User: How does this nanobody sit on its target, a 2Fe-2S ferredoxin-type domain-containing protein from Betaproteobacteria?

Target: MTRIRFVSEGGQLLNESDAQPGDNLLDIARLADVPLHWRCGQGTCGTCKVRIVAGMDMPQRPGRKERNVLLRAGVISQELAGQGEWREAQPWRLACHLLVEERDWVVSCPDF

Starting design: EVQLVESGGGLVQAGGSLRLSCVASGITLGNYILAWYRQPPGNERDWVATIWGTDTLYADSVKGRFTVSRDNAKNTLYLQMNSLEPEDTATYYCWDLRHEIWGQGTLVTVSS

The two are predicted to dock like this:
Amino acid sequence: MTRIRFVSEGGQLLNESDAQPGDNLLDIARLADVPLHWRCGQGTCGTCKVRIVAGMDMPQRPGRKERNVLLRAGVISQELAGQGEWREAQPWRLACHLLVEERDWVVSCPDF
Amino acid sequence: EVQLVESGGGLVQAGGSLRLSCVASGITLGNYILAWYRQPPGNERDWVATIWGTDTLYADSVKGRFTVSRDNAKNTLYLQMNSLEPEDTATYYCWDLRHEIWGQGTLVTVSS
Repeated sequence: MTRIRFVSEGGQLLNESDAQPGDNLLDIARLADVPLHWRCGQGTCGTCKVRIVAGMDMPQRPGRKERNVLLRAGVISQELAGQGEWREAQPWRLACHLLVEERDWVVSCPDF
Repeated sequence: EVQLVESGGGLVQAGGSLRLSCVASGITLGNYILAWYRQPPGNERDWVATIWGTDTLYADSVKGRFTVSRDNAKNTLYLQMNSLEPEDTATYYCWDLRHEIWGQGTLVTVSS
């Protein structure tokens, strides 16, 4: 069992949930009633962006679609969007593209 | 000007202890999300620990040996490092998520 904790940008706990490796992070957030923004459910609109502030392994390998959406959302540089391998501190990710791994994560959810 | 300044690094023998400090100026750290990262010589930066509110999460390699804390009156983030091993040799950086800034780093060298 992997524990996922969702926090506000200020660090206050919003909710937490147990998960299994391979679970979709957006699905976990929705089941936990976390007020995470989402709009299309297809991973193309950028509204499910979060930061993984603890526990994410390095390197990160977000797919090209995720990187392009994050670039359009204005949260990563064009240089980073062109790299298939990241070593970012507390990286921006799309919850709808992100699968839970073995390590516990703390996920920071942007305020409205 | 917003700055983070790490200090407290140095040379220590295996099994020893060090306490690192990260002092913020131009901002108030508060109870926001803060983290420690480290970069071993010739290697890439790795996550060490994150603190949010009163909660913490640690990388597996440092659990039980390292403790992160903060002192809001001194606007300072701490990393207490006990039972140091040569593998802990690295430049240690603090990171402030809210302002997305790094400190300049403090070198820790653990000799066998």

Expert: Every structure and binding outcome here is computed, not measured. Numbering is sequential along each chain.

The binder's CDR2 loop lays Trp52 against target Arg5, Val7, Gly11 and Val106, mostly strand residues. In CDR3, Glu100 pairs with target Arg51. The framework also contributes: Tyr37 touches target Met58 and Ala89, Trp47 covers target Ala54 and Gly55, and Glu44 forms a salt bridge with target Arg87.

User: What do T50S and E100V do?

Expert: Binder Thr50, in CDR2, touches target Val53 and Ala54 and hydrogen-bonds to the Val53 backbone, while binder Glu100 holds target Arg51. Predicted binding is weaker, with no reliable pose. Valine cannot form a salt bridge and serine lacks threonine's methyl group, so either could be responsible.

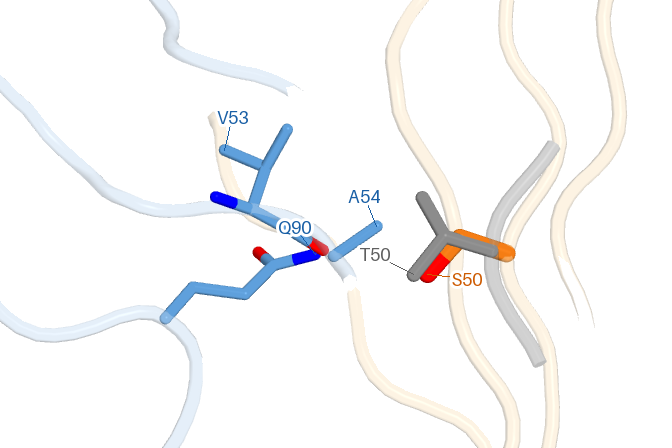
T50S is overlaid on the earlier pose, with the old side chain gray, the new one orange, and target Val53, Ala54 and Gln90 blue. Throughout, dashed lines are the polar contacts of just the one model drawn; the text counts only contacts that most of the models share.

User: What about L57A with L97N?

Expert: Leu57 in CDR2 contacts target Ala54 and Asp104, and Leu97 in CDR3 contacts target Arg51 and Gln90. The pair underperforms the start in silico and cannot be placed with confidence. Both mutations remove nonpolar surface, which may loosen packing.

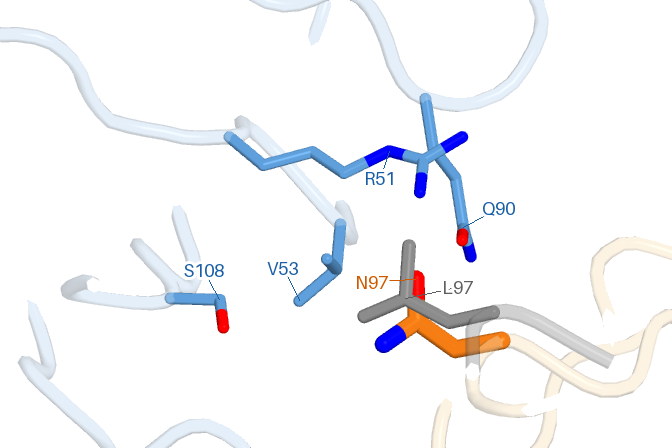
L97N is shown with target Arg51, Val53 and Gln90.

User: And A35L?

Expert: Ala35 in CDR1 only grazes target Gln90. Leucine is predicted to impair binding, and the pose is uncertain. There may be too little room for a larger side chain.

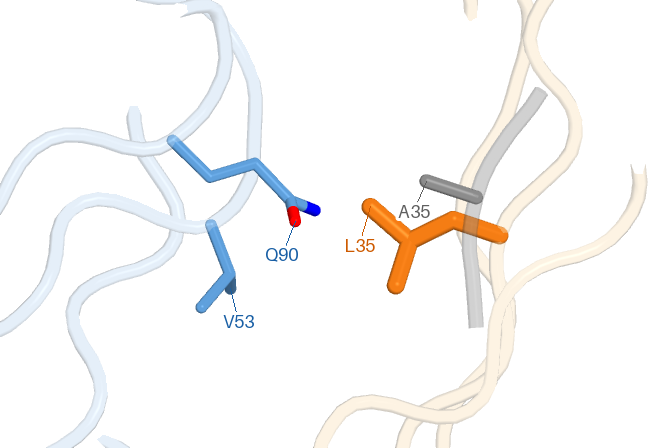
A35L appears beside target Val53 and Gln90.

User: How does I33V fare?

Expert: Ile33 in CDR1 rests on target Gly11 and Val53. The variant is predicted to bind more weakly. No dependable pose emerges, but valine, one carbon smaller, may fill this spot less well.

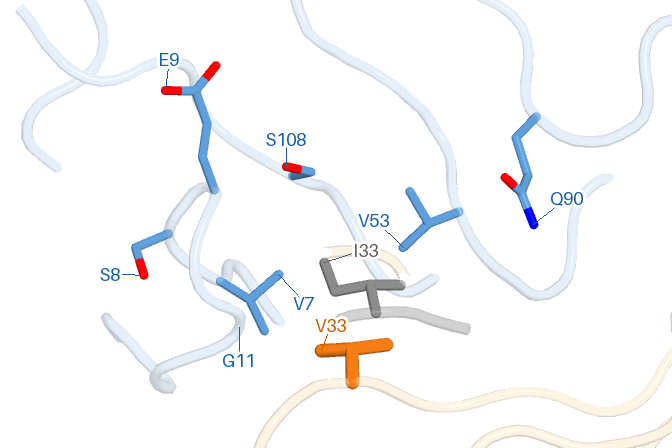
I33V is drawn with target residues including Gly11 and Val53.

User: What happens with Y32I and L57E?

Expert: Tyr32 in CDR1 touches target Gly10, and binder Leu57 lies against target Ala54 and Asp104. This design is inferior by the score, and its placement is unresolved. Glutamate might repel target Asp104, though the trial cannot separate that from losing the tyrosine.

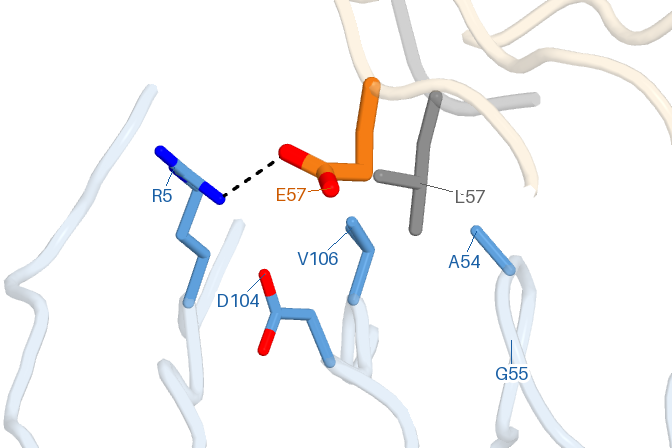
L57E is shown near target Arg5, Ala54 and Asp104.

User: And I33L with L97F?

Expert: Binder Ile33 meets target Gly11 and Val53, and binder Leu97 meets target Arg51 and Gln90. Predicted binding is weaker than the start's, without a trustworthy pose. Both replacements are hydrophobic, suggesting that shape matters at one or both sites.

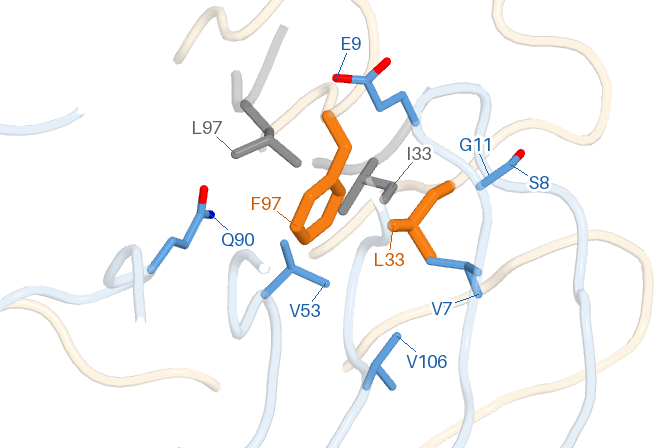
I33L and L97F appear with target Gly11, Val53 and Gln90.

User: What do L57F and W95F do?

Expert: Binder Leu57 touches target Ala54 and Asp104. Trp95 in CDR3 lies against target Ala89 and Gln90, hydrogen-bonding to the latter. The variant is predicted to bind far more tightly and becomes the current lead.

Phe57 keeps target Ala54 and trades Asp104 for Arg5 and Val106, while Phe95 keeps its packing without the hydrogen bond. Binder Tyr37 gains a hydrogen bond to target Gln90, binder Glu44 reaches target Pro59, and binder Arg45 bonds backbone to backbone with target Met58. Some contacts disappear, including CDR1's with target Gly10 and Gly11. A ring at 57 may cover the strands better, but neither mutation is tested alone.

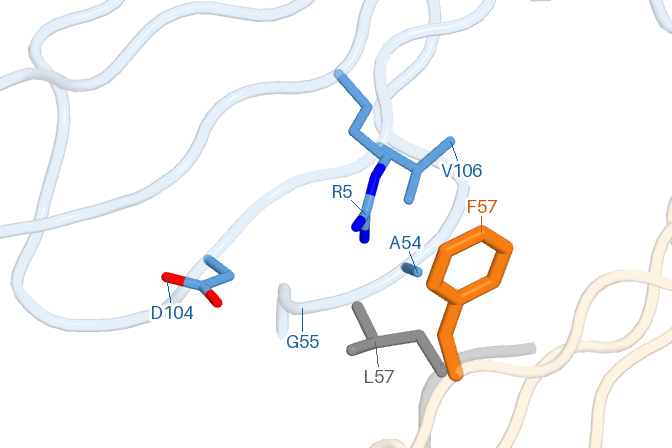
L57F is shown with target Arg5, Ala54, Asp104 and Val106.

User: What about F57Y?

Expert: Binder Phe57 sits on target Arg5, Ala54 and Val106. Tyrosine outperforms it in silico by a wide margin and is carried forward. The ring keeps the same partners, while binder Trp52 adds target Ser8, Glu9 and Val53. The hydroxyl may suit the polar surroundings of target Arg5 and help CDR2 settle.

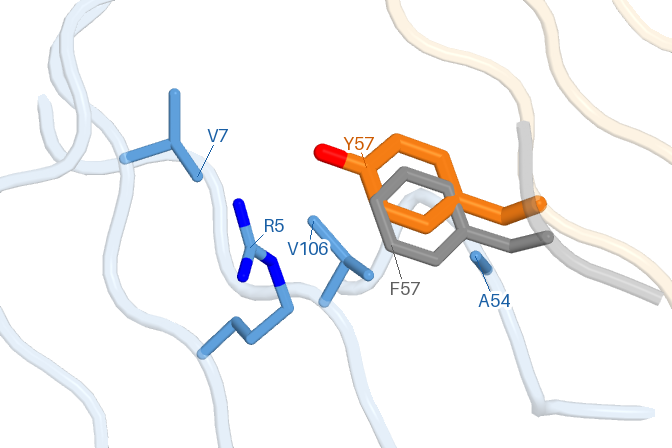
F57Y appears among target Arg5, Val7, Ala54 and Val106.

User: And L34N with F95W?

Expert: Leu34 in CDR1 has no consistent target contact, and binder Phe95 touches target Ala89 and Gln90. Predicted binding is stronger, so both mutations join the current lead.

The restored Trp95 rests on target Ala89 and again hydrogen-bonds to Gln90, which binder Leu97 no longer touches. Asn34 has no stable target partner. The recovered bond could explain the gain, but so could an indirect effect of Asn34.

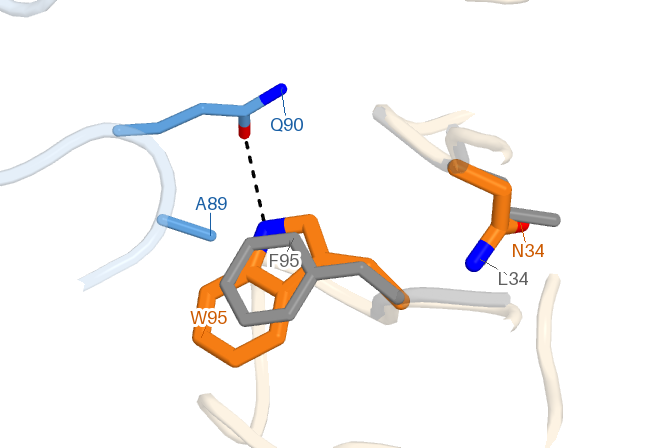
F95W and L34N are drawn with target Ala89 and Gln90.

User: What does L97N do alone?

Expert: Binder Leu97 now leans on target Arg51. Predicted binding is much weaker than the current lead's, with no reliable pose. Leucine probably covers the nonpolar stem of that arginine, a job poorly suited to asparagine.

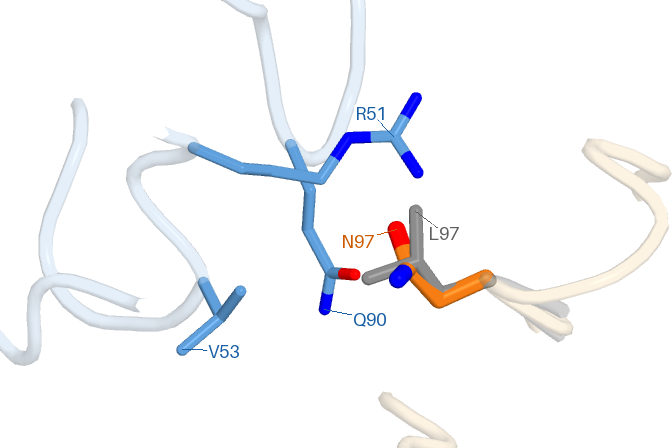
L97N is shown beside target Arg51, Val53 and Gln90.

User: How about Y57N and E100D?

Expert: In the current lead, Tyr57 contacts target Arg5, Ala54 and Val106 and hydrogen-bonds to Arg5, while binder Glu100 pairs with target Arg51. The variant is far inferior by the score and cannot be placed reliably. Losing the ring, shortening the acid's reach, or both could explain this.

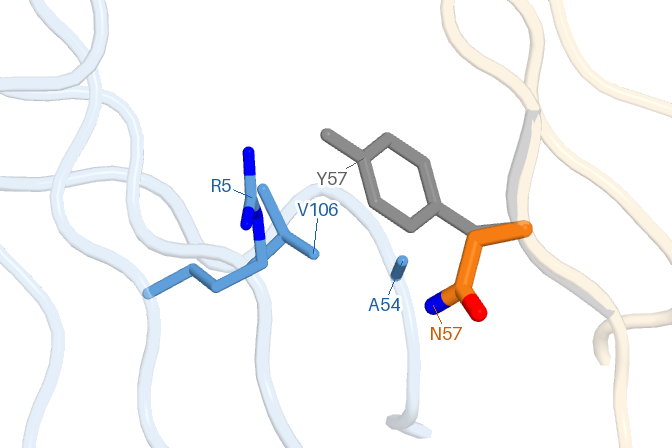
Y57N is overlaid on the earlier pose near target Arg5, Ala54 and Val106.

User: And A35D with W52F?

Expert: Binder Ala35 brushes target Gln90, while binder Trp52 spans a broad target patch including Val7, Val53 and Val106. The pair is predicted to impair binding severely, leaving the pose uncertain. The smaller ring may cover too little, and aspartate may bury an unpaired charge.

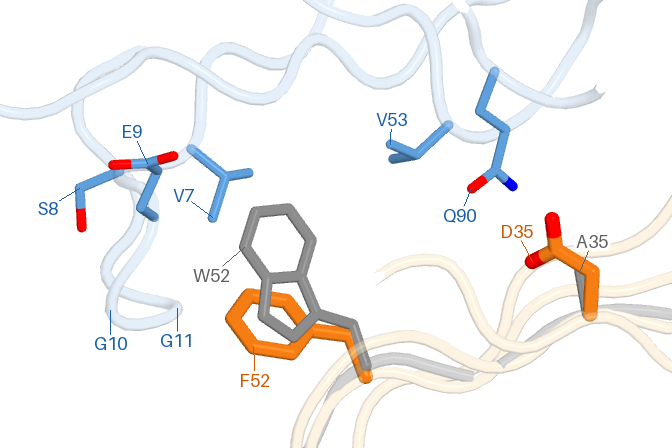
W52F and A35D are overlaid on the earlier pose with target Val7, Val53 and Gln90.

User: What happens with Y32D and Y57L?

Expert: Binder Tyr32 now only skims target Glu9 and Ser108, and binder Tyr57 engages target Arg5, Ala54 and Val106. The variant greatly underperforms in silico and has no dependable pose. Leucine gives up both ring and hydroxyl, a plausible cost, though Asp32 might also repel target Glu9.

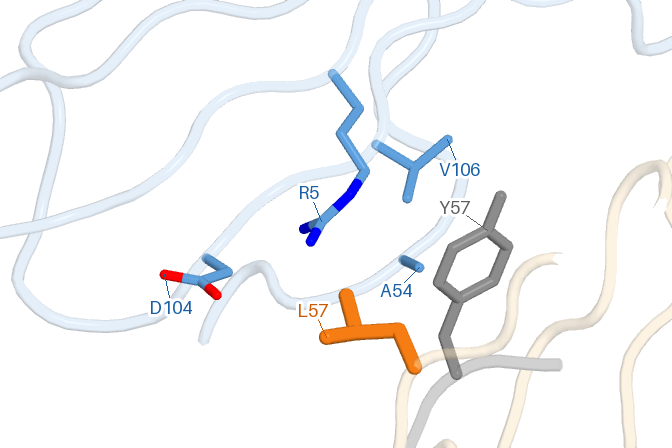
Y57L appears with target Arg5, Ala54, Asp104 and Val106.

User: What about L97Q?

Expert: Binder Leu97 lies along target Arg51. With glutamine, the design is predicted to bind far more weakly, and its placement is unclear. As with asparagine, a polar amide seems a poor substitute for nonpolar packing.

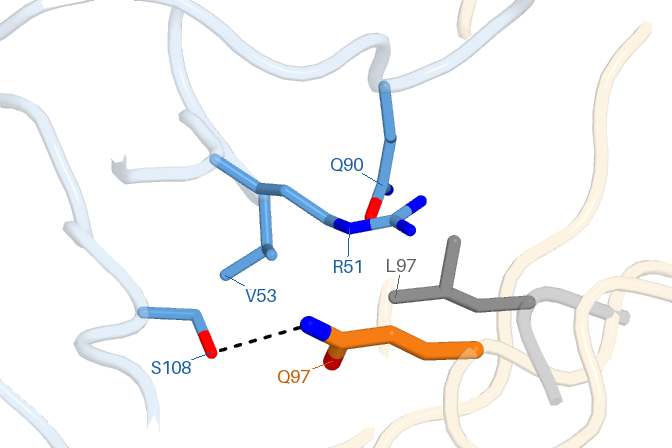
L97Q is drawn near target Arg51, Val53 and Gln90.

User: And N34K?

Expert: Binder Asn34 makes no lasting target contact. Predicted binding is much weaker with lysine, which makes none either. Binder Trp52 loses target Val53 and Ser108, while binder Trp95 gains packing against target Gln90. Direct contacts do not explain the result, though lysine may disturb the neighbouring loops.

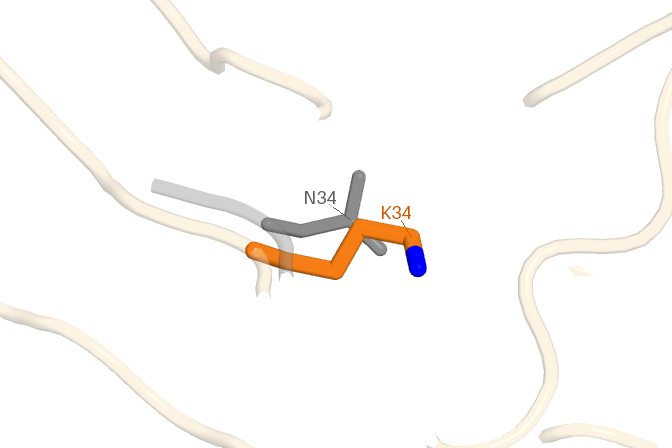
N34K is shown with no target residue close enough to draw.

User: How does E100M fare?

Expert: Binder Glu100 forms the salt bridge with target Arg51. Methionine is predicted to impair binding sharply, and no reliable pose emerges. It is similar in length but neutral, which points to the charge as important.

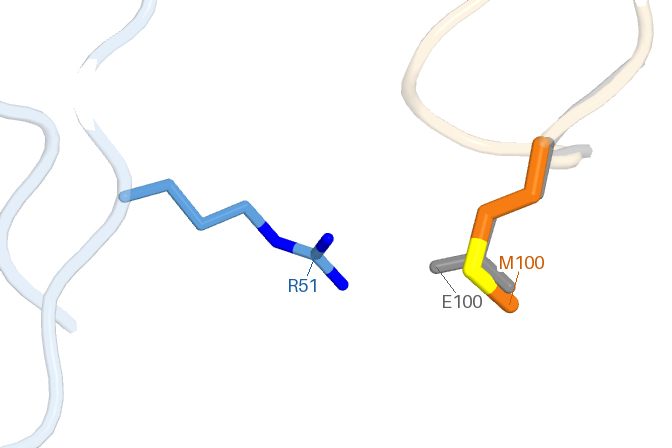
E100M is overlaid on the earlier pose beside target Arg51.

User: Which design is best overall, and what does this target want?

Expert: The best carries L34N and L57Y, with Trp95 restored, and its predicted binding is far stronger than the start's: EVQLVESGGGLVQAGGSLRLSCVASGITLGNYINAWYRQPPGNERDWVATIWGTDTYYADSVKGRFTVSRDNAKNTLYLQMNSLEPEDTATYYCWDLRHEIWGQGTLVTVSS

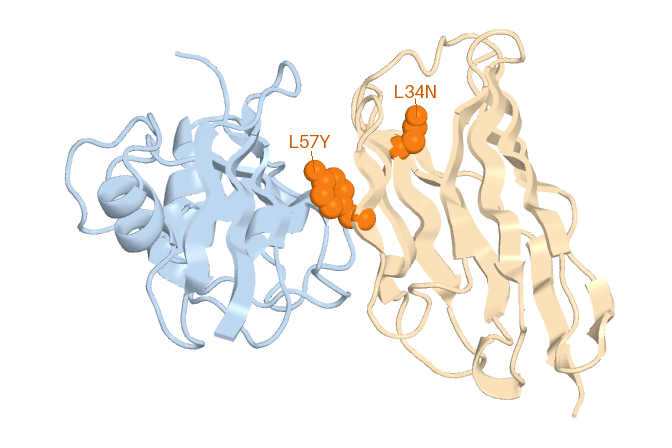
The final complex shows the target in pale blue, the binder in pale orange, and side chains that differ from the start as orange spheres.

The predictions favor aromatic cover over the target's strands, with Tyr57 on target Arg5, Ala54 and Val106 and the broad Trp52 nearby. At target Arg51, they favor nonpolar Leu97 together with acidic Glu100. Binder Trp95 and Tyr37 hydrogen-bond to target Gln90, and binder Thr50 to the target Val53 backbone. Framework Glu44, Arg45, Trp47 and Trp102 add contacts, mainly with target loops, though no trial varies the framework.

On the binder, the predictions argue against amides at 97, losing the charge at 100, shortening Ile33, leucine at 35, and lysine at 34 despite its lack of target contact. Shrinking Trp52 or removing the ring at 57 also looks unfavorable, although that evidence comes only from paired mutations.